Engineer: The site has a glycine in the middle of a helix, surrounded by much bulkier residues. It belongs to a bacterial glycosyl transferase family 4 domain-containing protein, and our starting design is a 94-residue minibinder.

Target: MRILFIHQNFPGQFKHLAPALVGKGHSVTVMTMKKENAGWQGIRFVPYSAERRSTPGMHPWVIEFETKVIRGEALFRAALLLRQEGFYPDGVLSCRSGN

Starting binder: GEGEEGEEIAIIVGQEELEDPPMRLAIERIVMLLRREIDPNTRLRAILIRADPDDPSRVTVREIEVEDEESLRRAFEEVVDSDYDIIAIVLRPQ

Modelled complex:
Amino acid sequence: MRILFIHQNFPGQFKHLAPALVGKGHSVTVMTMKKENAGWQGIRFVPYSAERRSTPGMHPWVIEFETKVIRGEALFRAALLLRQEGFYPDGVLSCRSGN
Amino acid sequence: GEGEEGEEIAIIVGQEELEDPPMRLAIERIVMLLRREIDPNTRLRAILIRADPDDPSRVTVREIEVEDEESLRRAFEEVVDSDYDIIAIVLRPQ
Repeated sequence: MRILFIHQNFPGQFKHLAPALVGKGHSVTVMTMKKENAGWQGIRFVPYSAERRSTPGMHPWVIEFETKVIRGEALFRAALLLRQEGFYPDGVLSCRSGN
Repeated sequence: GEGEEGEEIAIIVGQEELEDPPMRLAIERIVMLLRREIDPNTRLRAILIRADPDDPSRVTVREIEVEDEESLRRAFEEVVDSDYDIIAIVLRPQ
């Protein structure tokens, strides 16, 4: 099975689950904003980060919401890059011919 | 795909990721993107998991069939509203 964790500050609650799934022979990928992820054997990391800053001069409550939107956009863009790298099933070539 | 070609994909997300509506929307879009890229007939299941805080060996598991974006959104809402720890979205090609 291919497994994708989405967690802004990995590992958090996944510190035991993610390695356990690697130990069971699953493909484990993590999308995270955390910059330093060394020491995790068998885990592929896909970092995402804000590509732009919040708009200057906005009301503080609006800036907080915009920050979350920018993070969500960054997550989605990172997922598009992961798609280009062939995260999808690589064994479905016969499906292209009929499925 | 059909037959033995489809490897299952699981997307695993914690409650904290789903508490912010913009992050929830982004994750919803990722799930729907993956479904479209695999196969329009890809089956989705949502598996909601909550550990008993007094006995971590005891868990509550709720399975939901996800047929569309609306049912996915409802599953994500339930994670937050009913205080589940984790949701796994399982995509099975075919």

How do they meet?

Analyst: The binder's first strand pairs with the target's strand from Arg2 to Ile6, while its second helix lies across the target helix carrying that glycine, Gly72. Every structure and outcome here is computed, with no binding measured. Each mutant is compared with the reference, the best design so far.

Engineer: What does I38L do, late in the binder's second helix?

Analyst: It scores level with the reference. Leucine rests on the target's Pro89 as isoleucine did, so either shape seems to serve. Binder Glu7 loses touch with target Met1, at no evident cost.

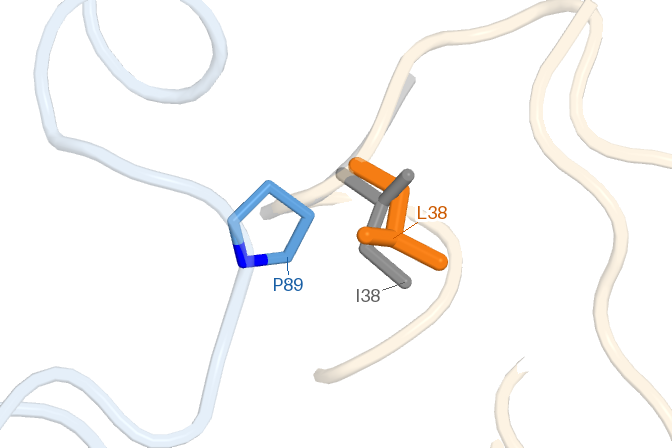
I38L beside Pro89, with the old side chain in gray, the new in orange and target residues in blue. Here and below, any dashes link polar atoms that lie close in one sampled model; a bond that most other predictions lack is treated as absent in the text.

Engineer: And P22W, near the start of that helix?

Analyst: That is expected to reduce affinity. Proline fits against the target's Phe65, Lys68 and Val69. Tryptophan misses Phe65, and binder Asp20 loses its salt bridge to Lys68. Binder Met23 reaches target Tyr48, but the bulky ring probably disturbs more than it adds.

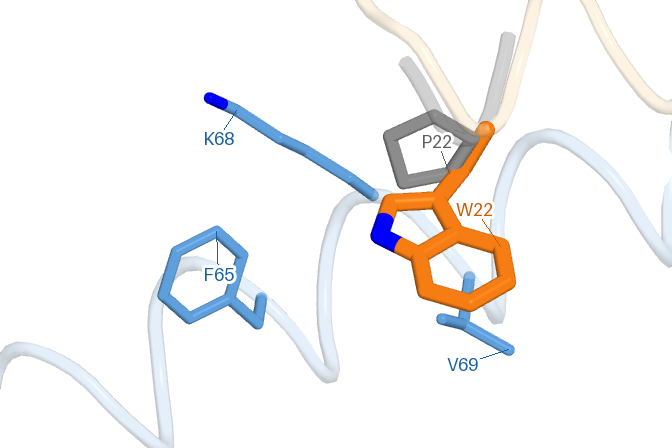
P22W with target Phe65, Lys68 and Val69.

Engineer: How about I11Q/P22L, in the first strand and second helix?

Analyst: The pair is predicted to be very harmful, and no reliable binding arrangement emerges. Glutamine puts a polar amide where isoleucine met the target's hydrophobic Leu4 and Ile6, while leucine replaces the compact proline. Either could be responsible, or both.

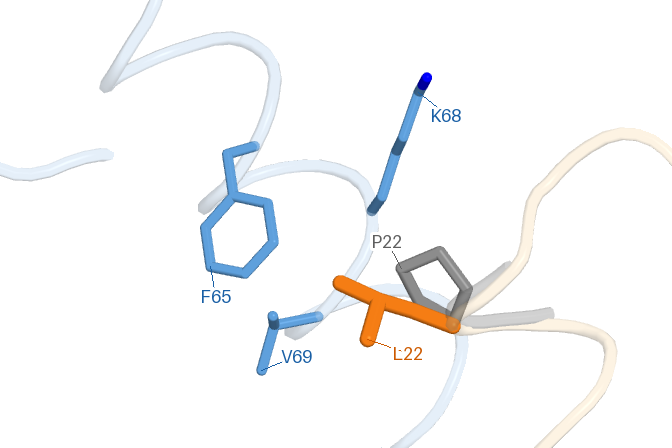
P22L with target Phe65, Lys68 and Val69.

Engineer: What about E17H/A26D, in the binder's first and second helices?

Analyst: This mutant scores far below the reference, and the binder shifts. Histidine keeps glutamate's hydrogen bond to the target's Gln8 backbone but loses the one to His7, along with the Ile6 contact. Aspartate sits on target Gly72 as alanine did. Burying a charge there could be costly, though the two changes aren't separated.

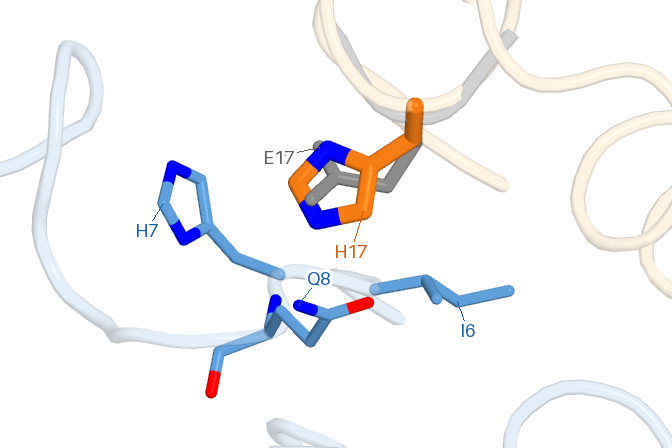
E17H with target Ile6, His7 and Gln8.

Engineer: And G14A, at the end of the first strand?

Analyst: By the score it is neither superior nor inferior. Glycine only grazed the target's Gln13 and Phe14. Alanine nestles against His7 and Phe14 and adds a backbone hydrogen bond with Ile6. Binder Glu17 loses its bond to His7 as other polar contacts form, so gains and losses may cancel.

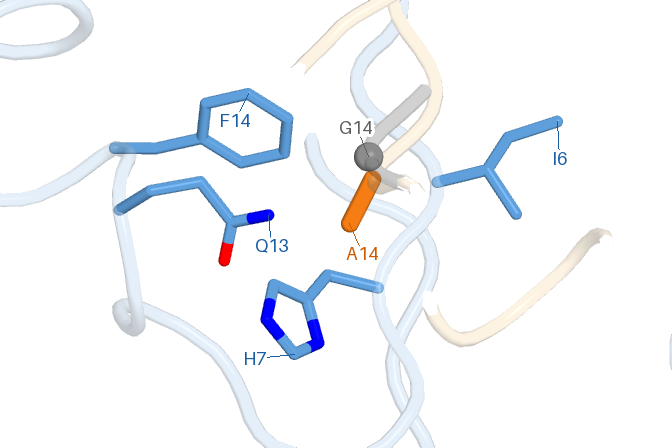
G14A with target Ile6, His7, Gln13 and Phe14.

Engineer: What happens with E17L?

Analyst: It is predicted to be harmless, without helping. Leucine keeps only the contact with target Ile6, giving up glutamate's hydrogen bonds to His7 and Gln8. Those bonds look dispensable, or perhaps a new one from binder Glu16 to target Gln13 compensates.

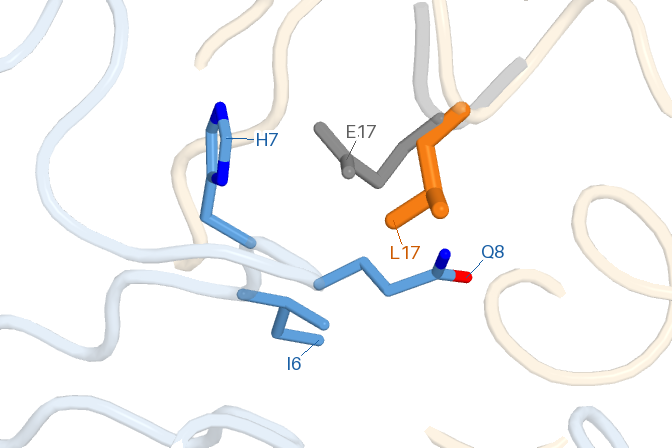
E17L with target Ile6, His7 and Gln8.

Engineer: And I30T, midway along the second helix?

Analyst: Expected affinity is about unchanged. Isoleucine spans the target's Leu75, Phe76 and Ala79, whereas the smaller, more polar threonine reaches only Ala79. Binder Leu33 also gains Ala79, but the contacts don't really explain the tolerance.

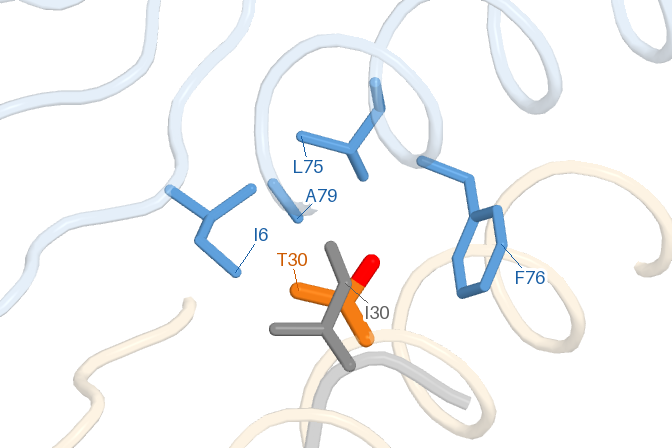
I30T with target Ile6, Leu75, Phe76 and Ala79.

Engineer: What does A26K do?

Analyst: It is computed to be strongly unfavorable. Alanine lay against target Gly72, but lysine meets Leu75 instead and the binder moves. Binder Asp20 loses target Lys68, and Pro22 loses Phe65. Glycine lets the helices approach closely, apparently leaving little room for a larger, charged residue. That would fit the aspartate mutant too.

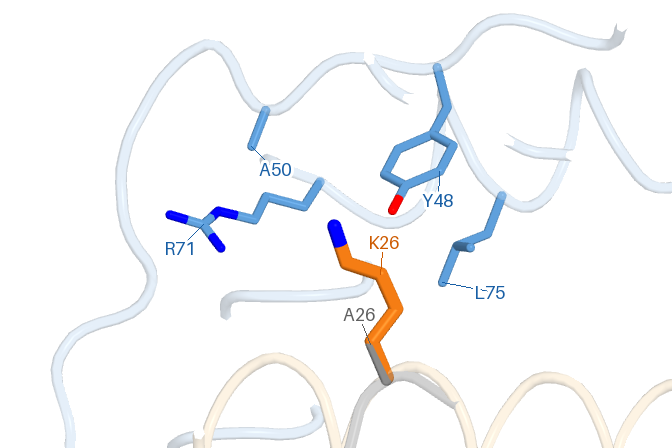
A26K with target Tyr48, Ala50, Arg71 and Leu75, the old binder overlaid on the new pose.

Engineer: How does G1H/E5P fare, in the binder's N-terminal tail?

Analyst: It scores about the same as the reference. Neither original residue holds the target steadily. Histidine finds target Cys95 and proline makes no lasting contact, so this tail seems peripheral.

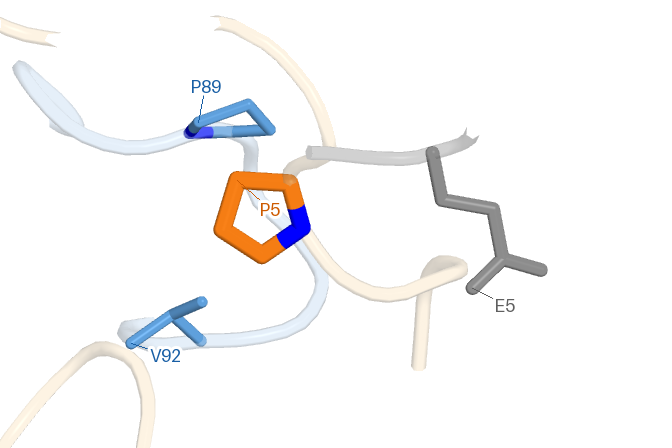
E5P with target Pro89 and Val92, the old binder overlaid on the new pose.

Engineer: And E5D?

Analyst: The computed effect is neutral. Aspartate keeps the negative charge on a shorter side chain and just brushes target Val92, where glutamate had no stable partner.

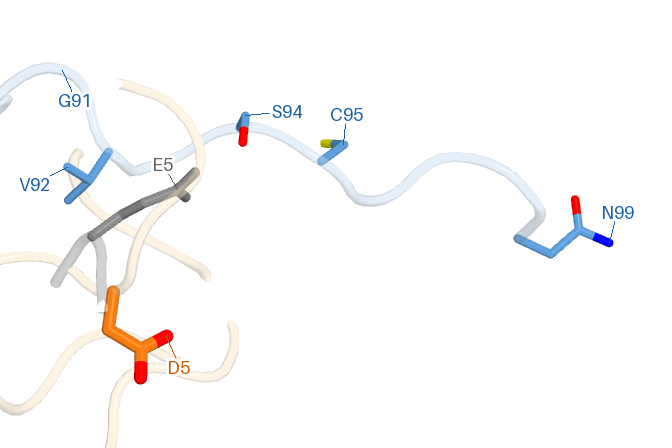
E5D with target Gly91, Val92, Ser94, Cys95 and Asn99.

Engineer: What about L34F, in the second helix?

Analyst: It is expected to enhance affinity, and becomes the reference. Leucine touched the target's Tyr88, while phenylalanine reaches Leu4 on the target strand. Binder Ile30 also gains target Ile6. The larger ring plausibly fills hydrophobic space between the target's strand and helix.

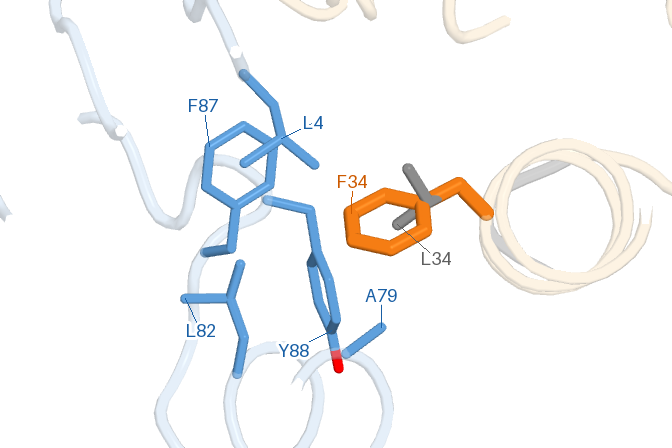
L34F with target Leu4, Ala79, Leu82, Phe87 and Tyr88.

Engineer: And E4R/I9V, in the tail and first strand?

Analyst: Together they are predicted to be harmless, with no gain. Position 4 has no steady partner with either charge. Valine, which suits a strand as isoleucine does, keeps the contact with target Tyr88 and adds Phe87.

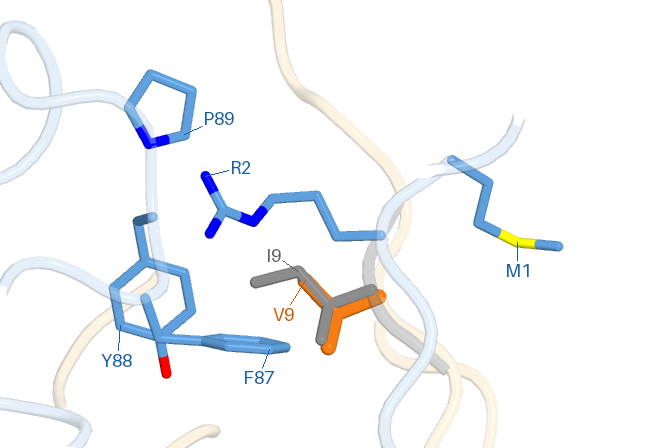
I9V with target Met1, Arg2, Phe87, Tyr88 and Pro89.

Engineer: What comes of E17Q?

Analyst: It scores on a par with the reference. Glutamine still touches target His7 and bonds to the Gln8 backbone, but drops the His7 hydrogen bond and the Ile6 contact. As with leucine, binder Glu16 bonds to target Gln13, and the charge at 17 appears unnecessary.

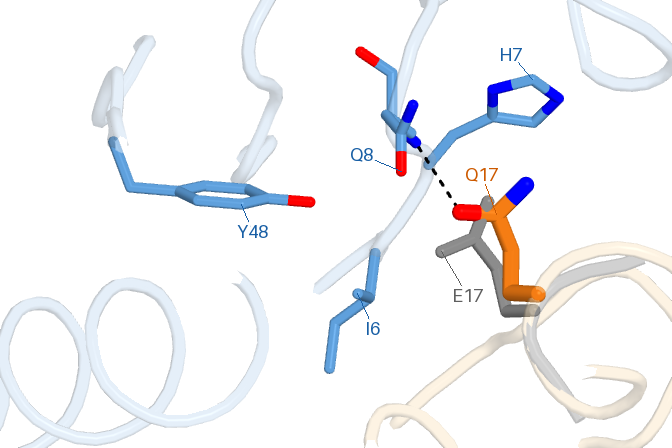
E17Q with target Ile6, His7, Gln8 and Tyr48.

Engineer: How about I9M/M23F, in the first strand and second helix?

Analyst: No real change in affinity is expected. Methionine at 9 trades the target's Tyr88 for Leu4 and Phe87. At 23, methionine touched target Arg71, and phenylalanine adds Tyr48, Gly72 and Leu75. The contacts don't reveal why this broader coverage brings nothing.

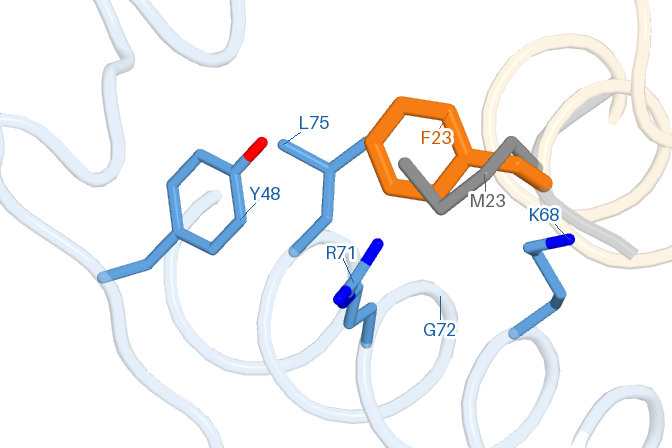
M23F with target Tyr48, Lys68, Arg71, Gly72 and Leu75.

Engineer: And G14A/E17M?

Analyst: This mutant is superior by the score and takes over as the reference, retaining Phe34. Alanine again extends the backbone pairing with target Ile6 and touches His7 and Phe14. Methionine replaces glutamate's hydrogen bonds with flexible, nonpolar packing along Ile6, His7 and Gln8. G14A alone was neutral on the starting design, so the gain may come from methionine or the combination.

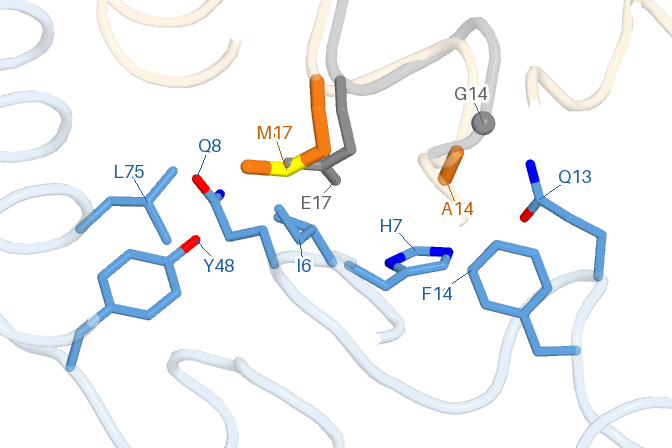
G14A/E17M with target Ile6, His7, Gln8, Gln13, Phe14, Tyr48 and Leu75.

Engineer: What about E8P/I86Y, just before the first strand and in the fourth?

Analyst: The pair is computed to be favorable, so both are kept. Proline preserves glutamate's contact with target Met1 and its backbone bond with Arg2, and may stiffen the loop. Isoleucine touched the target's Gln13 and Phe14, whereas tyrosine covers Phe14 and Leu17, a more hydrophobic pair. Binder Glu7 gains hydrogen bonds to target Arg2 and Tyr88, while Glu37 loses its salt bridge to Arg83. Neither change can be credited alone.

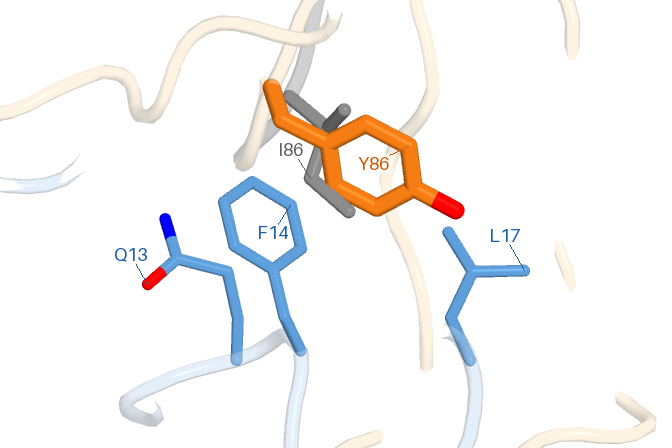
I86Y with target Gln13, Phe14 and Leu17.

Engineer: Which design is best overall?

Analyst: The one carrying E8P/G14A/E17M/L34F/I86Y. It scores far above the start, with a confidently predicted interface, in which Phe34 now lies against the target's Arg83 and Phe87.

Final binder: GEGEEGEPIAIIVAQEMLEDPPMRLAIERIVMLFRREIDPNTRLRAILIRADPDDPSRVTVREIEVEDEESLRRAFEEVVDSDYDYIAIVLRPQ

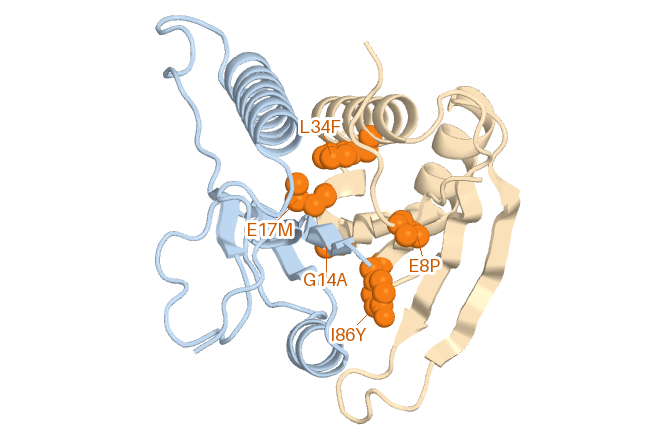
The whole final complex, target in pale blue and binder in pale orange, with changed side chains as orange spheres.

Engineer: So what does this target want from a binder?

Analyst: The predictions favor a strand paired with the target's Arg2, Leu4 and Ile6, with hydrophobic side chains at binder positions 11 to 13. Beside it, they favor a helix with compact Pro22 against target Phe65, small Ala26 over Gly72 and aromatic Phe34 further along, plus Asp20 near target Lys68. Ala14 with Met17 suits the region around target His7, and Pro8 with Tyr86 is favored as a pair.

The tail and positions 9, 23, 30 and 38 tolerate the changes tried. The predictions argue against bulk at 22, a large or charged residue at 26 and, less certainly, a polar residue at 11.